# Nanobody variants against the FAD assembly factor SdhE

The target is the FAD assembly factor SdhE from Rhodobacterales.

Target sequence: MIPGENPVTDTETRRKRLKIRAWRRGIKEMDLILGGYADAELAGMDDDQLALFEAVLGENDHDLYSWVTGQTSAPDRFAPLMAALGRRAAGLGR

Starting nanobody, numbered sequentially along the chain: QVQLVETGGGLVQAGGSLRLSCAASGNISSILFMGWFRQAPGKQRELVAAINLAGVTVYADSVKGRFTISRDNTKGSVYLQMNSLKPEDTAVYYCAARSLSSEGFEWNYWGRGTQVTVSS

In silico complex, binder last:
């Protein structure tokens, strides 16, 4: 386990763990959306943003997919992140 | 299945405007994303713009500020308003749709395309 609890070490370990969770989804589409977002954005997130992203990663993949595609509305607290994930989803594929 | 039909292509002078329309028919309730791609002779097909059910949009850098995608979910239609056209915009424009699919995140349905030619 990570021996230190200093803020820098904890944040780096947290980012690594969140990246793994983002890529380990039960739906291929959610791997690409969340994993791709994590690859692009995690390094720049502050603590509040990391907490929000962690909360989103805790949600059901079917719910996340429904929100990201616009089939249903996400909870208000997730709305800014869902807009960003929705843009990523719209740009995927060939 | 879904069928897509583009209209609105044609010849237009540089600086001009053109509006493409795409009508979907068939199982349109299954469509999650709609978009426009373009392909010039000898080039790879590229995404121009895409839009989800909630109206979230993405654009290629080369068209930002000049092109606007919009969608009518009730009709199953998608539109591309193209302003300030340049000769570089000359291409065949394809309407595309992505539905829920076990094959992942590929654009499932494609129109036959409509030619846009921008003359100087």

All structures and binding effects are predictions from computed models of the interface, not measurements.

## 1. E106D

E106D in CDR3 leaves predicted affinity essentially unchanged. Glu106 only grazes target Arg94, and the shorter Asp106 grazes Gly93 and Arg94. Neither acid forms a salt bridge, which may explain the indifference. The starting design remains the parent.

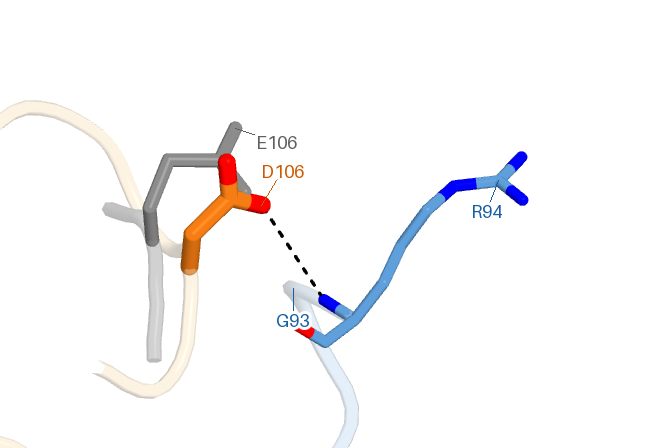
E106D near target Gly93 and Arg94, with the old side chain in gray, the new one in orange and target residues in blue. Dashes in these pictures mark polar contacts in a single prediction; the description keeps to bonds found in a majority of the models.

## 2. E106P

With E106P, predicted affinity decreases. Pro106 rests against target Leu92 and Gly93, and binder Arg98 gains a salt bridge with Glu29. However, Arg98 loses its hydrogen bonds to the Ala89 and Leu92 backbone, and binder Val56 leaves Gly86. Proline's rigid ring may reshape CDR3 unfavorably. The parent is retained.

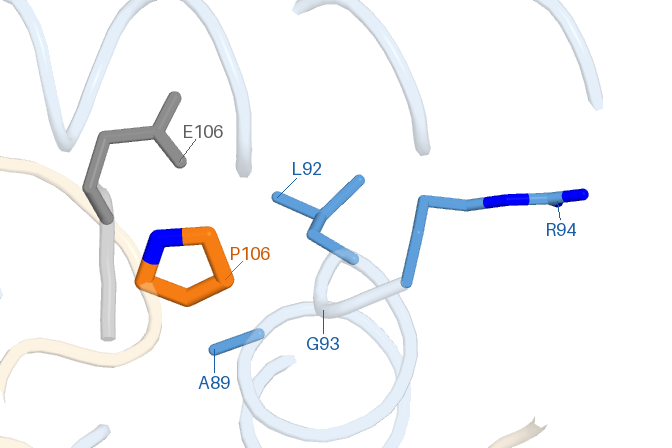
E106P with target Ala89, Leu92, Gly93 and Arg94.

## 3. L100R and W107Y

Together, the CDR3 replacements L100R and W107Y have little effect on predicted affinity. Leu100 has no stable contact, whereas Arg100 hydrogen-bonds to target Gln71. Tyr107 bonds to the target backbone at Ala90, where Trp107 used Leu92, and keeps Gly93 but not Arg94. Binder Leu47 meets Gly91, while Arg98 loses its bond to Leu92. These changes may cancel, and the parent stands.

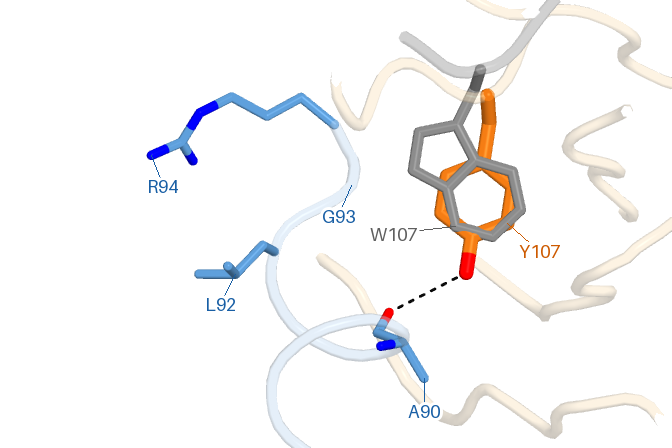
W107Y with target Ala90, Leu92, Gly93 and Arg94.

## 4. V56Y and G104S

Combining V56Y in CDR2 with G104S in CDR3 gives a large predicted loss. In the parent, Val56 lies against target helix residues Gly86 and Arg87, and Gly104 brushes Glu29. The variant cannot be placed reliably on the target. Added bulk at either site could be responsible, and neither replacement is kept.

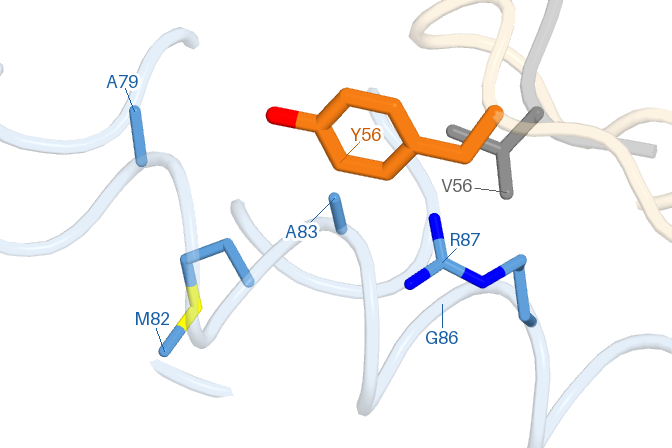
V56Y with target Ala79, Met82, Ala83, Gly86 and Arg87.

## 5. F105L

Predicted affinity increases with F105L in CDR3. Phe105 sits among target Glu29, Leu32, Ile33, Tyr65 and Leu92, a largely hydrophobic patch formed by helices. Leu105 keeps all of these except Tyr65. The gain therefore seems to reflect a better fit of the smaller, flexible side chain, not more contact. This variant becomes the parent.

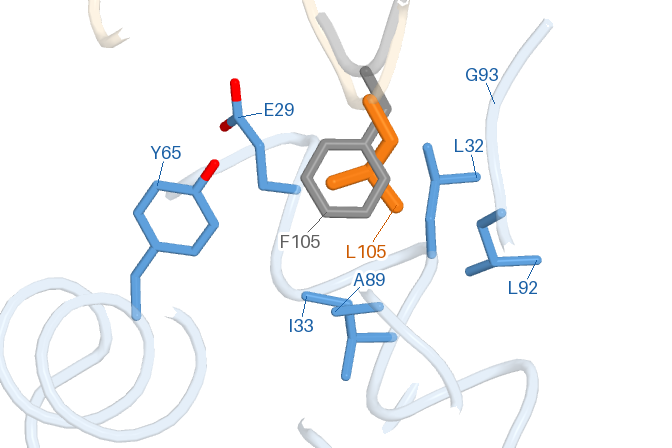
F105L with target Glu29, Leu32, Ile33, Tyr65, Ala89, Leu92 and Gly93.

## 6. E103H and G104K

The CDR3 pair E103H and G104K produces a predicted loss. His103, like Glu103, only skims target Glu29. The backbone of Gly104 hydrogen-bonds to Glu29 in the current parent, but Lys104 loses this bond and forms no salt bridge despite its complementary charge. Binder Leu105 also leaves Ile33, suggesting a displaced loop. Both replacements are dropped.

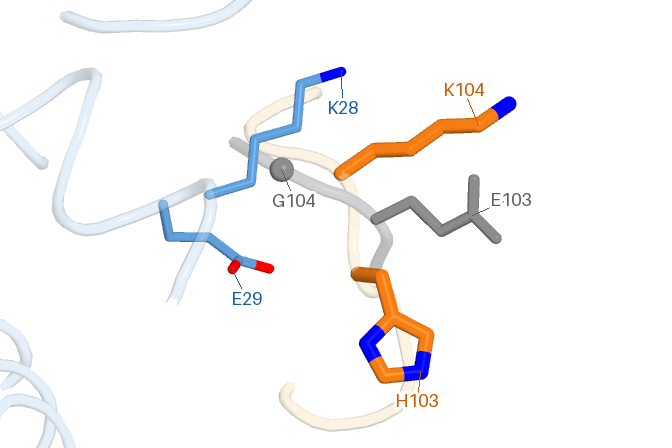
G104K and E103H with target Lys28 and Glu29.

## 7. V56A and L105F

Predicted affinity decreases when V56A accompanies L105F. Ala56 makes only glancing contact with target Ala83, Gly86 and Arg87, losing valine's packing against this helix. Phe105 contacts the same residues as Leu105 but reverses the earlier favorable replacement, so the cost of alanine itself is unknown. The parent is unchanged.

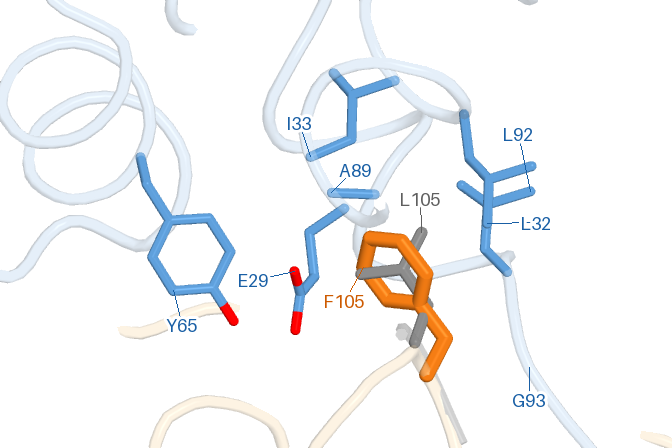
L105F with target Glu29, Leu32, Ile33, Tyr65, Ala89, Leu92 and Gly93.

## 8. L32Y and V56I

L32Y in CDR1, together with V56I, causes a large predicted loss. Binder Leu32 covers target Tyr65, Thr69 and Gln71, whereas Tyr32 retains only Thr69. Ile56 contacts Ala83 in place of Gly86 and Arg87. Both larger side chains appear to fit less well, although their effects cannot be separated. Neither is carried forward.

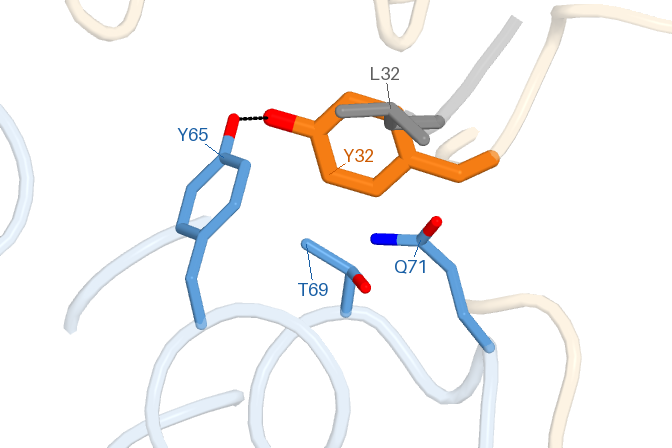
L32Y with target Tyr65, Thr69 and Gln71.

## 9. L32R and V56I

Predicted affinity decreases sharply with L32R and V56I. Arg32 also keeps only target Thr69, and binder Gly104 loses its bond to Glu29. Here Ile56 retains Gly86 and Arg87 and adds Ala83. The lost leucine contacts are a plausible common cause for variants 8 and 9, but both also contain V56I. The parent is kept.

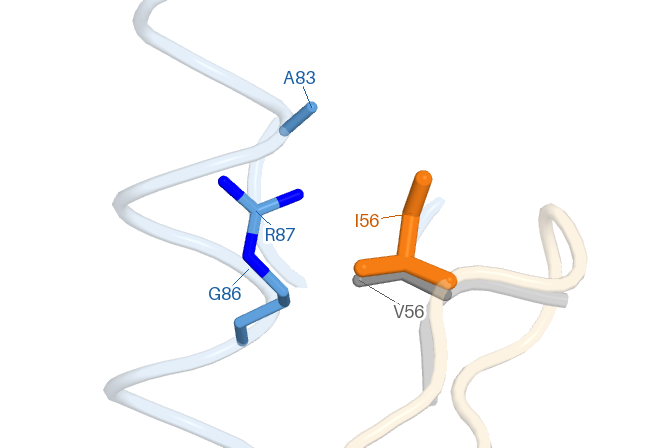
V56I with target Ala83, Gly86 and Arg87.

## 10. R98I and W107Y

R98I and W107Y, both in CDR3, yield a predicted gain. Ile98 gives up arginine's hydrogen bonds to the target backbone at Ala89 and Leu92 and has no persistent contact. Tyr107 trades tryptophan's bond to Leu92 for one to the Ala90 backbone, stays against Gly93 and Arg94, and adds a main-chain bond with Arg94. Binder Leu105 also reaches Tyr65.

W107Y brought no net predicted gain alongside L100R, so removing Arg98 may help the loop settle against the target's C-terminus. Neither replacement is tested alone, and both enter the new parent.

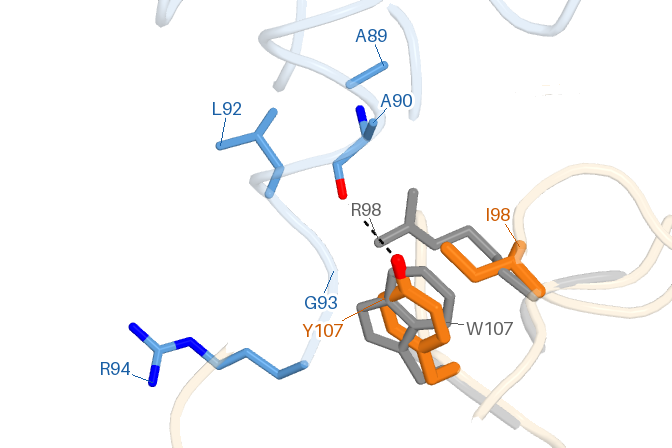
W107Y and R98I with target Ala89, Ala90, Leu92, Gly93 and Arg94.

## 11. S102Y

A large predicted loss follows S102Y in CDR3. Ser102 has only marginal contact with target Glu29, yet the tyrosine variant has no dependable binding mode. The contacts do not explain this, though the ring may crowd the interface or disturb the loop. Serine is retained.

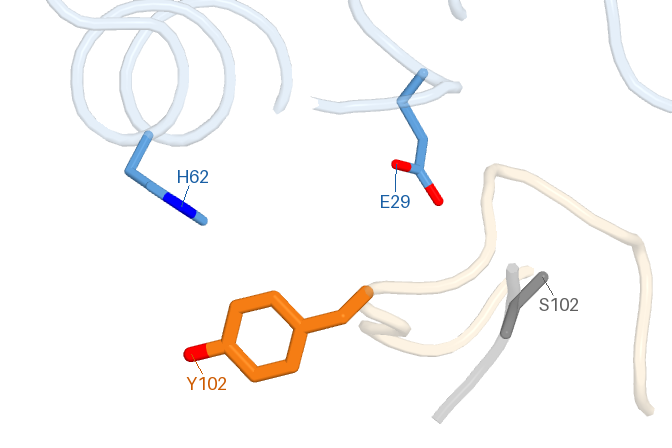
S102Y, with the variant laid onto the parent's pose, shown with target Glu29 and His62.

## 12. G104A

With G104A, predicted affinity decreases steeply. The backbone bond from Gly104 to target Glu29 disappears, and Ala104 merely brushes target Leu32. Binder Leu105 leaves Leu92 and Val56 leaves Gly86 and Arg87, while Ala54 gains contact with Gly70. Such widespread effects from one methyl group suggest that the loop needs glycine's small size or backbone freedom, consistent with the serine and lysine variants. Gly104 stays.

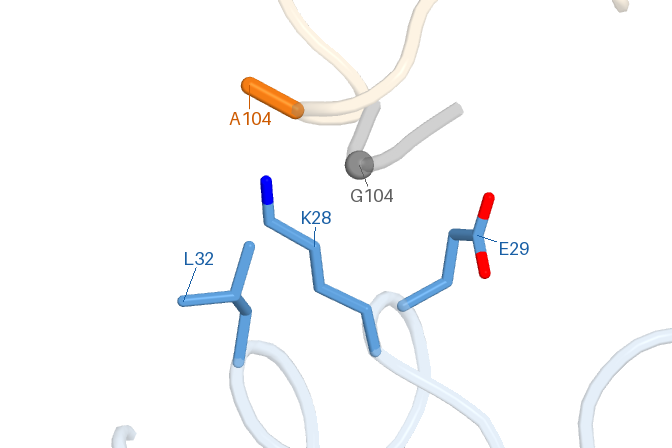
G104A with target Lys28, Glu29 and Leu32.

## 13. A50V and N52W

The CDR2 replacements A50V and N52W give a large predicted loss. In the parent, Ala50 touches target Ala90, while Asn52 hydrogen-bonds to the Val68 backbone and rests on Thr69. No credible complex emerges for the variant, perhaps because these close contacts leave little room for larger residues. The pair is discarded.

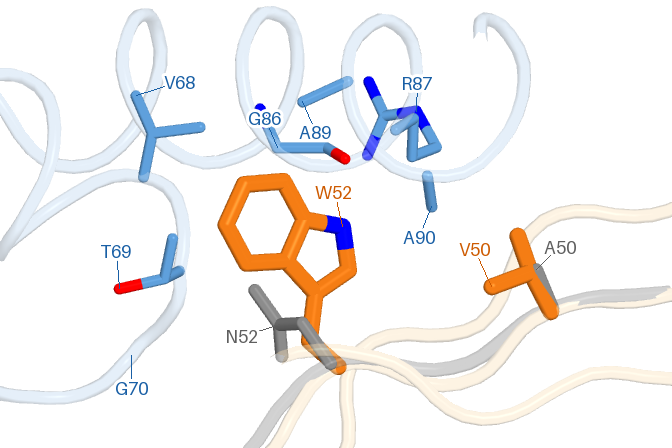
N52W and A50V, with the variant laid onto the parent's pose, shown with target Val68, Thr69, Gly70, Gly86, Arg87, Ala89 and Ala90.

## 14. L53F and G104R

Pairing L53F in CDR2 with G104R decreases predicted affinity markedly. Leu53 forms a main-chain bond with target Thr69 and lies along Gly70 and Gln71, while Gly104 bonds to Glu29. The variant's position on the target is unresolved. Losing glycine could suffice, as G104A suggests, so the effect of Phe53 is unknown. The parent stands.

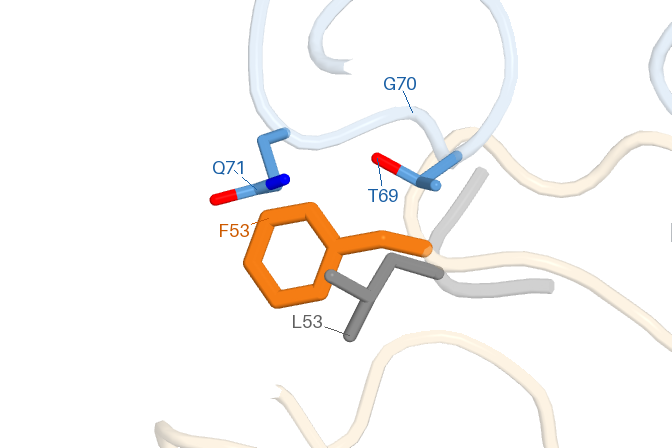
L53F with target Thr69, Gly70 and Gln71.

## 15. V58L and L100R

Predicted affinity increases with V58L in CDR2 and L100R in CDR3. Leu58 keeps valine's contact with target Ala90, and Arg100 turns a glancing contact with Gln71 into a hydrogen bond. Binder Leu105 gains a main-chain bond with Gly93, and Glu106 bonds to the Arg94 backbone. Binder Ala50 leaves Ala90, and Val56 leaves Gly86. The added bonds may outweigh the lost packing, but neither replacement can be credited alone. Both are carried forward.

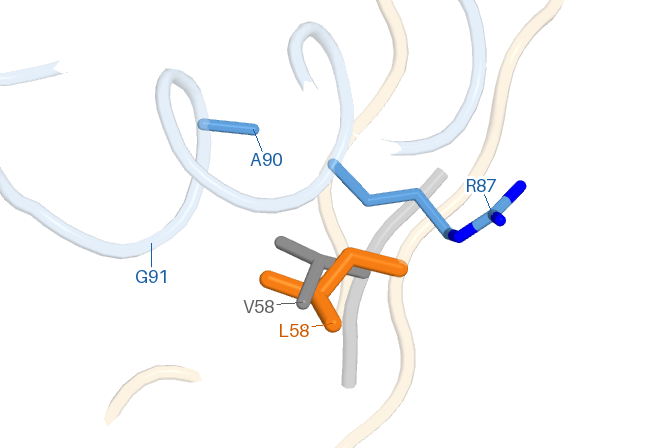
V58L with target Arg87, Ala90 and Gly91.

## 16. L58I

L58I results in a predicted loss. Ile58 contacts target Gly91 as well as Ala90, and binder Ala50 returns to Ala90, but Glu106 loses its bond to the Arg94 backbone. Branching close to the main chain, as valine also does, may seat the binder less favorably. Leu58 is retained.

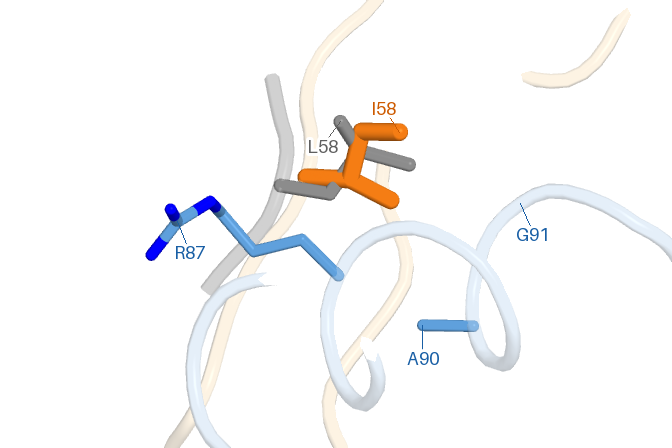
L58I with target Arg87, Ala90 and Gly91.

## Final design

The best design is variant 15, carrying V58L, R98I, L100R, F105L and W107Y. It shows a large predicted gain over the start, and its interface is modelled with confidence.

Final sequence: QVQLVETGGGLVQAGGSLRLSCAASGNISSILFMGWFRQAPGKQRELVAAINLAGVTLYADSVKGRFTISRDNTKGSVYLQMNSLKPEDTAVYYCAAISRSSEGLEYNYWGRGTQVTVSS

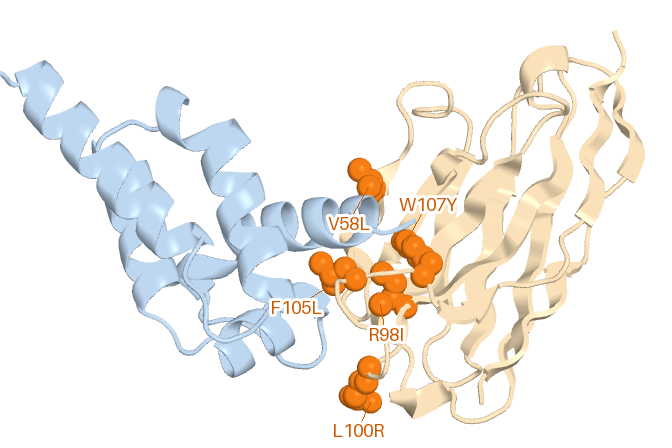
The final complex, with the target in pale blue, the binder in pale orange and side chains that differ from the start as orange spheres.

## What the target favors

In CDR3, the predictions favor leucine over phenylalanine at position 105, against target Glu29, Ile33, Tyr65 and Ala89, preceded by glycine at 104 for the backbone bond to Glu29. Binder residues 105 to 107 hydrogen-bond to the target's C-terminal backbone, and framework Trp110 rests against Arg94. Tyrosine at 107 is favored together with isoleucine at 98. Arginine at 100, which reaches Gln71, is favored together with leucine at 58, which covers Ala90.

In CDR1 and CDR2, the preferred design keeps hydrophobic Leu32, Phe33 and Leu53 and the small, polar Asn52 around target Thr69, with compact Val56 against the helix bearing Arg87.

The predictions argue against replacing binder Gly104, and against tyrosine at 102, proline at 106 and isoleucine at 58. Larger residues at 32, 50, 52, 53 and 56 also look unfavorable, although these appear only in paired replacements.